The surface that the binder covered was a largely hydrophobic face formed by the target's helices, bordered by a strand near the N-terminus and by loops carrying charged side chains. The target was a CBS domain-containing protein from a Hadesarchaea archaeon, possibly one domain of a longer chain. All structures and binding outcomes here were computed, and none was measured experimentally.

Target sequence: MSELSLRLRSRGLHMGIPVKELMSEKVVTVEVDTPLAKVAETMRRRNVGCVVVCERGKPVGVITEWDIMRKVVEKNLEPGRFRARDVMSSPLISVTRGTDVMEALKLMVKRRIRRLPVVEGGRLLGIVTLVDLFSVVQERREMVAEVEKIVGRK

Starting design: MIVKEKDETLKTKKGNELKIRLRVEKEPDTPDNEYDFEVDIKYKKDGKVTESKQSGELEAEDPDDIDISWLIVYFIVAFLLQLKKKN

The predicted pose of the binder on its target:
Amino acid sequence: MSELSLRLRSRGLHMGIPVKELMSEKVVTVEVDTPLAKVAETMRRRNVGCVVVCERGKPVGVITEWDIMRKVVEKNLEPGRFRARDVMSSPLISVTRGTDVMEALKLMVKRRIRRLPVVEGGRLLGIVTLVDLFSVVQERREMVAEVEKIVGRK
Amino acid sequence: MIVKEKDETLKTKKGNELKIRLRVEKEPDTPDNEYDFEVDIKYKKDGKVTESKQSGELEAEDPDDIDISWLIVYFIVAFLLQLKKKN
Repeated sequence: MSELSLRLRSRGLHMGIPVKELMSEKVVTVEVDTPLAKVAETMRRRNVGCVVVCERGKPVGVITEWDIMRKVVEKNLEPGRFRARDVMSSPLISVTRGTDVMEALKLMVKRRIRRLPVVEGGRLLGIVTLVDLFSVVQERREMVAEVEKIVGRK
Repeated sequence: MIVKEKDETLKTKKGNELKIRLRVEKEPDTPDNEYDFEVDIKYKKDGKVTESKQSGELEAEDPDDIDISWLIVYFIVAFLLQLKKKN
């Protein structure tokens, strides 16, 4: 699969909005050695579908509910044998707080992901999501639903 | 020469509507991996229509590698963010 890149002739698509203005600073984390059952419990208790995995205080990966379903449950493997490091998506794909939101979107499209940790100097500052990019519209959940139909209908 | 084209219409329950057309074209005398795009957006909100037309270049090794659905999403987000900045 070849890479797709985008160059723009018009400066009208330059947003000038950094991800820090749209990101969530409350990020749920777990450690690399956290047992998978505890990861799932943390997701349920904190009502999140995604956690950032840290090692010695540094973000190193991400676990989504889909990762657990795909890597463990779908394969009929025993969850008790797994730690966060065994299930996480790595290496970590991230942006900085000054990254323009359109560059963050481009990265989400390129890597087929909906969530990006915001990291500077090895420190986790927040997380930005595809839904956050629609935060500027009143009907954002309806817009996200329509967008997901478009991308799921390849 | 048009190598890919897609139209989408996004509607909300309040009757607001966003229509977008994206065309990806190959022009003569350009590098083999370079394509032009043209995007047209018409957004109807509360009876008011806002239109946008933009163009640019993109790179792909093969036209089949162009994920036109994700490009549609990219331009919708860009358009909506630009509308907010004008307020």

This 87-residue minibinder laid its helix across the hydrophobic face. Its fourth strand paired with target S5 and R7, and its first ran past target E139 to I150. Each trial was compared with the reference, the best design up to that point.

## Trial 1: D36S+E59I

D36S+E59I left predicted binding about the same. Binder position 36, on the third strand, had no lasting target contact in either form. On the fourth strand, isoleucine gave up E59's salt bridge to target R7 but kept the backbone hydrogen bond to target S5 and rested against both residues. Backbone pairing needs no particular side chain, which may explain the tolerance.

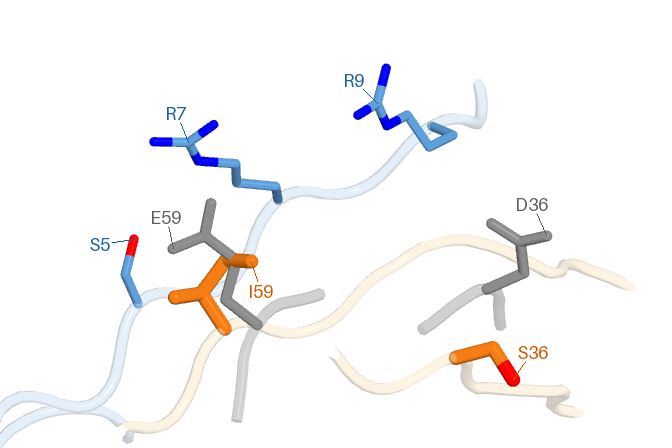
E59I and D36S near target S5, R7 and R9, with old side chains gray, new ones orange and target residues blue. Each close-up shows one of several predicted models, with close polar atoms joined by dashes; the description keeps to bonds found in a majority of the models.

## Trial 2: E34G+D65N

The calculation was indifferent to E34G+D65N. Glycine removed the third strand's salt bridge to target R7. In a binder loop, D65 had hydrogen-bonded to target S2, whereas asparagine only grazed it. Neither polar contact appeared essential.

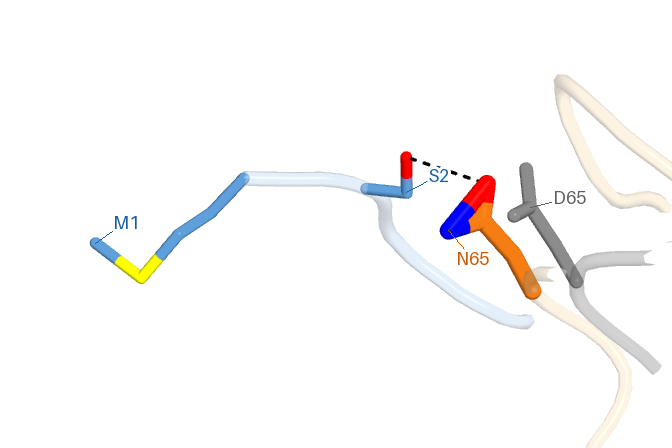
D65N beside target M1 and S2.

## Trial 3: D36R

D36R made no appreciable difference to predicted binding. The charge was reversed, but arginine, like aspartate, found no steady partner on the target.

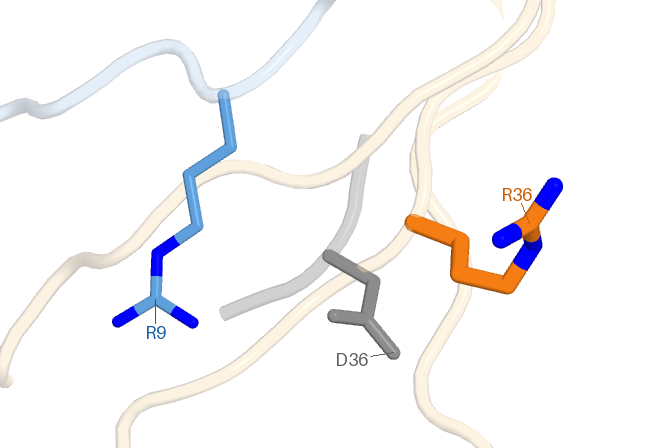
D36R with target R9.

## Trial 4: K14N+E57Q

With K14N+E57Q, predicted binding held level. The new loop asparagine hydrogen-bonded to target E139, while binder T12 lost its own bond to that residue. On the fourth strand, glutamine lost E57's backbone bond to target R7 and salt bridge to target R9. The design seemed able to spare both.

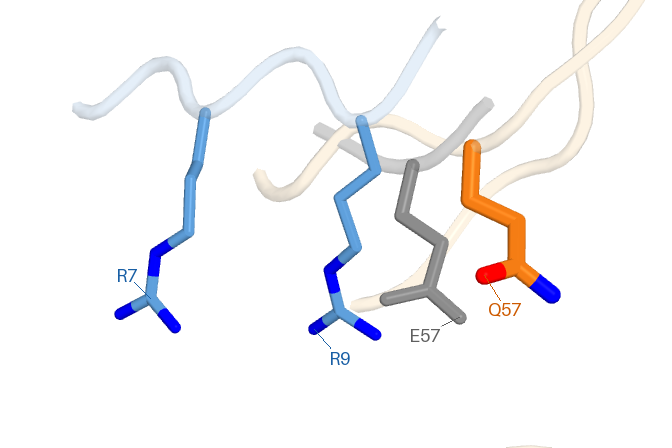
E57Q beside target R7 and R9.

## Trial 5: L58Y+W70D

L58Y+W70D was predicted to weaken binding. Binder L58 had rested on target L6, and helix residue W70 on target V109 and V151. The variant had no reliable modelled placement, so its contacts could not be read. Replacing a large aromatic with a charge against nonpolar side chains was a plausible cause, although tyrosine might also have crowded the strand.

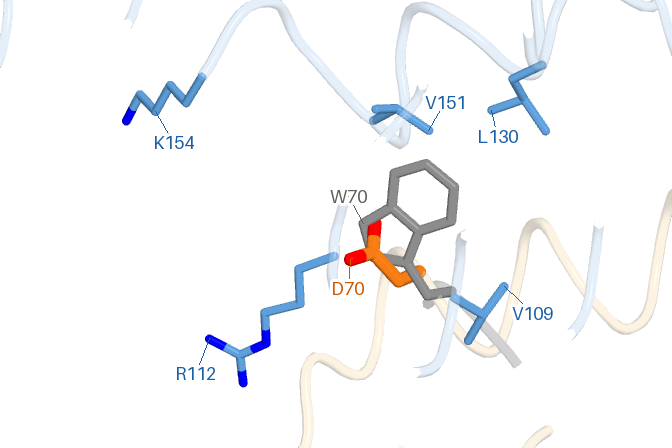
W70D among target V109, R112, L130, V151 and K154.

## Trial 6: E34Y+L58I

E34Y+L58I neither strengthened nor weakened predicted binding. Tyrosine exchanged the salt bridge to target R7 for packing and a hydrogen bond with target R9, and binder E59 also lost its bridge to that first arginine. Isoleucine kept the contact with target L6 and added target L8, so a second aliphatic side chain appeared to suit position 58.

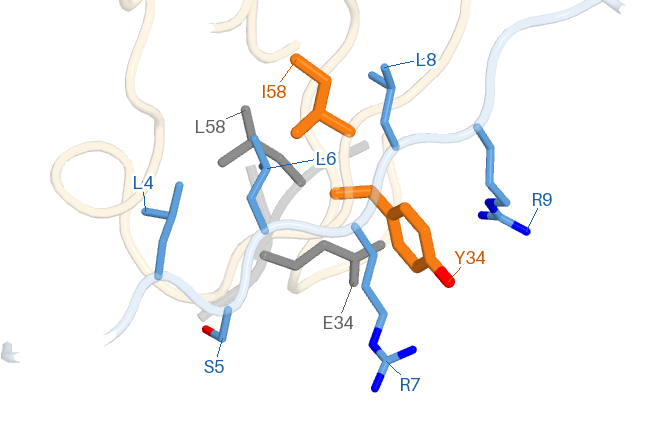
L58I and E34Y along target L4 to R9.

## Trial 7: F37Y+E57I

F37Y+E57I was favored by the calculation and became the reference. On the third strand, tyrosine lay against target L8 as phenylalanine had. Isoleucine lost E57's bonds to target R7 and R9 and only brushed that strand. The binder helix gained contacts, W70 with target I113 and V73 with target I150, but lost others with target M102 and M15.

These changes did not clearly explain the gain. Isoleucine's preference for strands may have helped, but neither edit was tested alone.

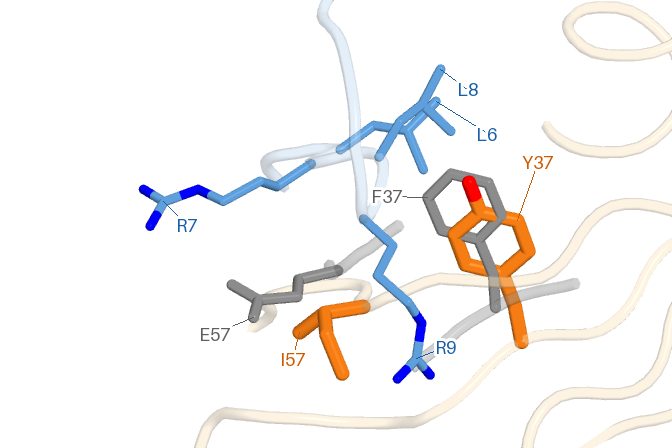
E57I and F37Y along target L6 to R9.

## Trial 8: K14R+N16S

Predicted binding was weaker with K14R+N16S. Binder K14 had sat near the like charge of target R140, and arginine instead made a salt bridge and a backbone hydrogen bond to target E139. Position 16, on the second strand, barely reached the target either way. Meanwhile binder W70 lost target R112 and I113, and binder V73 lost target I150. Those losses may have outweighed the new salt bridge and the packing gained elsewhere on the helix.

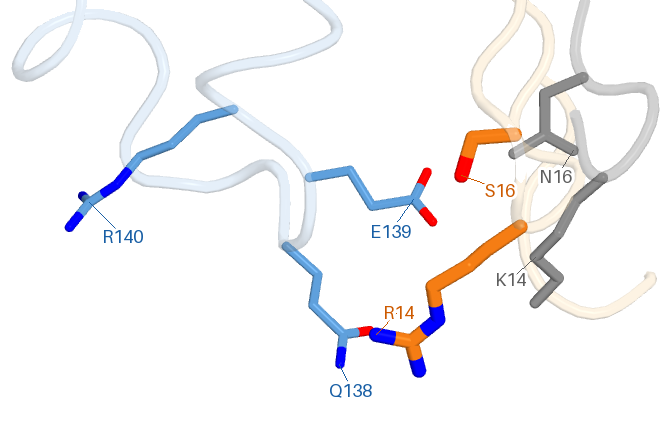
K14R and N16S near target Q138, E139 and R140.

## Trial 9: K13G+L81W

K13G+L81W was predicted to strengthen binding, and both edits were carried forward. Glycine gave up the first strand's contact between K13 and target E142. Near the end of the binder helix, L81 had touched target M15, V136 and V137. Tryptophan let go of the last but reached target I17 and L22 and hydrogen-bonded to the backbone of target L133.

An indole offers a broad nonpolar surface and an NH donor, a good match for a hydrophobic pocket with an available carbonyl. That made it the likelier contributor, though it was never separated from the glycine.

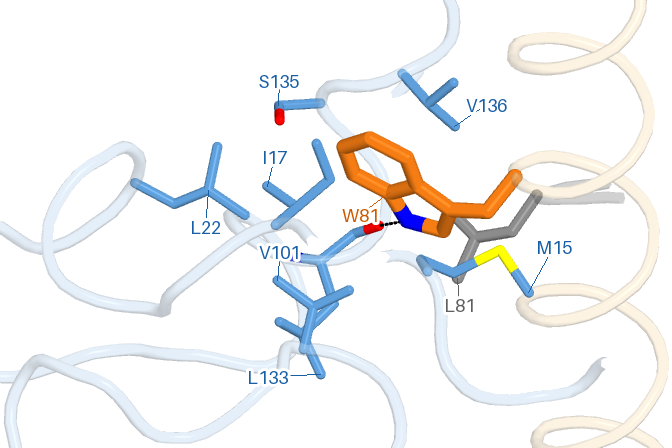
L81W among target M15, I17, L22, V101, L133, S135 and V136.

## Trial 10: Y37I+A60L

Y37I+A60L had little effect on predicted binding. Isoleucine only skimmed target L8, where tyrosine had packed. At the end of the fourth strand, leucine lost alanine's faint contact with target S5. An aromatic ring at binder position 37 therefore seemed optional.

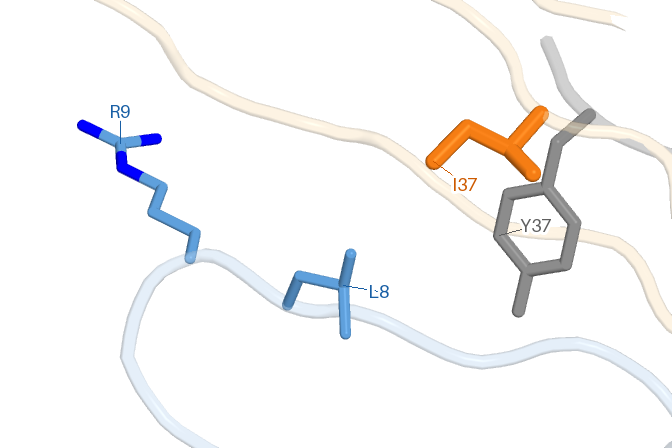
Y37I near target L8 and R9.

## Trial 11: Y43F

Y43F was neutral in the calculation. Removing the hydroxyl from this third-strand residue erased its hydrogen bond to target E139. That bond was either worth little or offset by new contacts, binder K11 with target E146 and binder V73 with target L130.

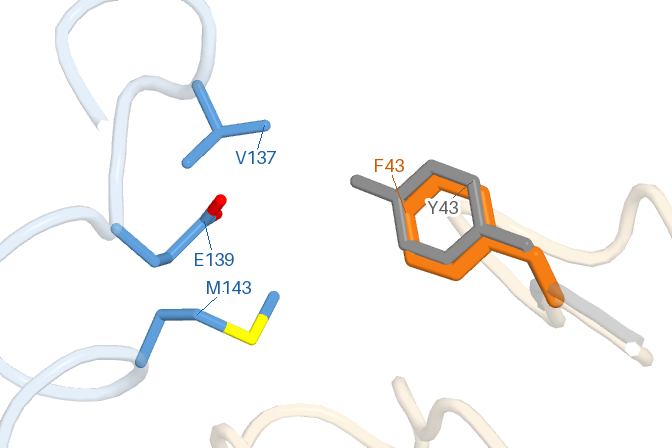
Y43F near target V137, E139 and M143.

## Trial 12: E34V

After E34V, predicted binding was essentially unchanged. Valine lost the salt bridge to target R7 and made no steady contact of its own. Together with the glycine and tyrosine variants, this suggested that the bridge was dispensable.

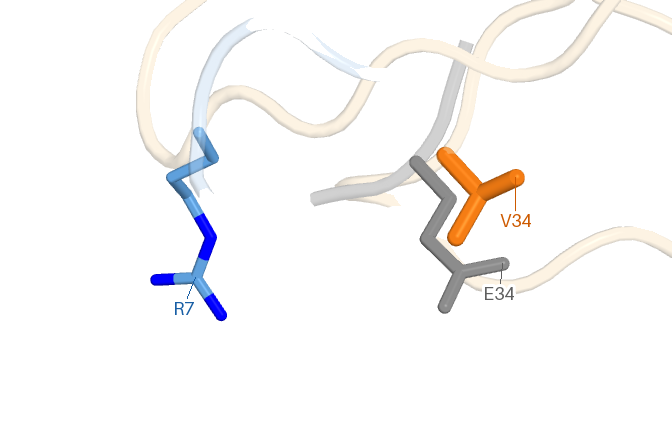
E34V beside target R7.

## Trial 13: S69D

S69D gave stronger predicted binding and entered the reference. Serine, early in the binder helix, had touched target I150 and V151 and hydrogen-bonded to the backbone of the former. Aspartate kept only the packing on target I150. Binder V73 gained target L130, while binder L10 lost target I150.

The gain belonged to this single edit, but the contacts did not account for it. Aspartate often stabilizes the start of a helix, which was one possible reason.

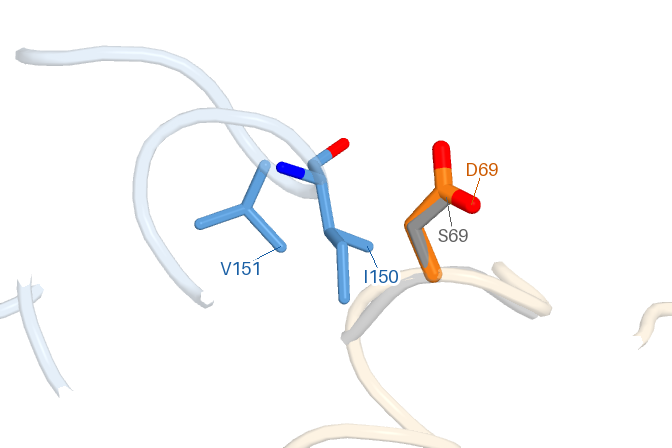
S69D beside target I150 and V151.

## Trial 14: A60K+V73T

The calculation disfavored A60K+V73T. Lysine, like leucine earlier at position 60, made no lasting target contact. In the binder helix, threonine touched target L130 and V147 just as valine had. The two side chains are similar in shape, but threonine would have put a hydroxyl against nonpolar partners. That was a plausible cost, though the lysine could not be excluded.

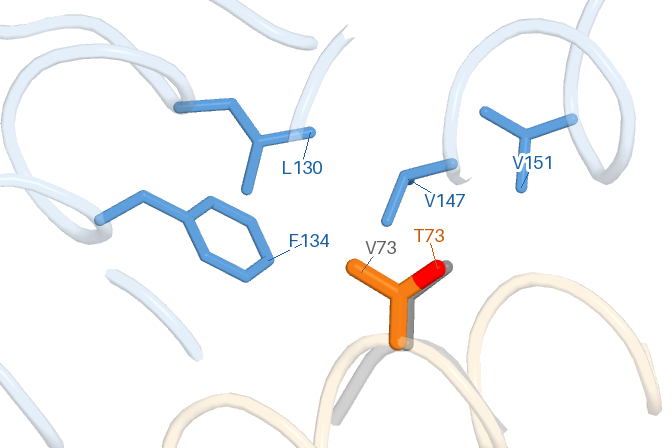
V73T among target L130, F134, V147 and V151.

## Trial 15: L10M+L18S

L10M+L18S made predicted binding much weaker. On the first strand, methionine kept leucine's contacts with target M143 and E146 and added target I150. On the second, serine lost L18's light touch on target M143. Binder T12, Y43 and K45 all lost contact with target E139.

Since L18 hardly met the target, it may have supported the binder's own core, with its loss shifting the sheet. The paired edits left this unproven.

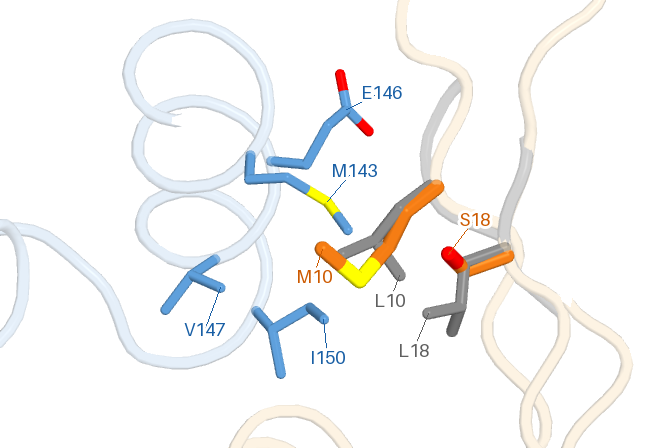
L10M and L18S near target M143, E146, V147 and I150.

## The final design

The best design came from trial 13 and carried K13G+F37Y+E57I+S69D+L81W. Its predicted binding was much stronger than that of the start, and its interface was modelled with confidence.

Final design: MIVKEKDETLKTGKGNELKIRLRVEKEPDTPDNEYDYEVDIKYKKDGKVTESKQSGILEAEDPDDIDIDWLIVYFIVAFLWQLKKKN

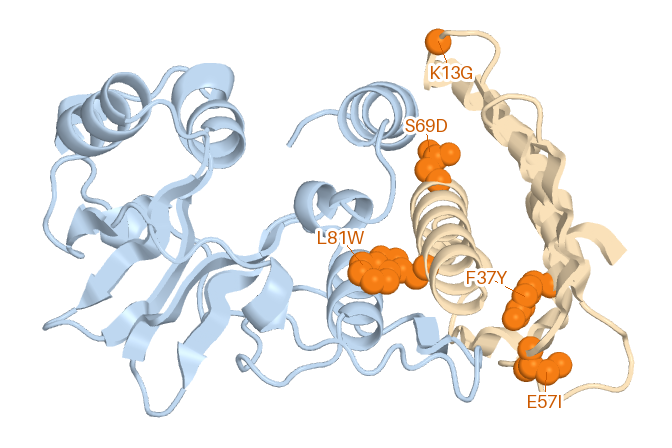
The final complex, with the target pale blue, the binder pale orange and side chains that differ from the start as orange spheres.

## What the predictions favored

The predictions favored a hydrophobic binder helix with aromatic anchors. Binder W70 lay against target V109, L130 and V151, Y74 against target M102, L105 and K106, and W81 among target M15, I17 and L22. Smaller aliphatic residues filled in, with binder V73 on target L130 and V147, and I76, V77 and L80 on target F134. Aspartate was preferred to serine at position 69.

Along the target's N-terminal strand, the favored design had an aliphatic residue at binder position 58, and I57 paired through its backbone with target R9. Salt bridges to this strand and individual hydrogen bonds to target E139 appeared expendable.

The changes to avoid, each seen only within a disfavored pair, were chiefly a charge at binder position 70, a polar group at 73 and a small polar replacement for L18. An added salt bridge was no assurance of stronger predicted binding, as K14R+N16S showed.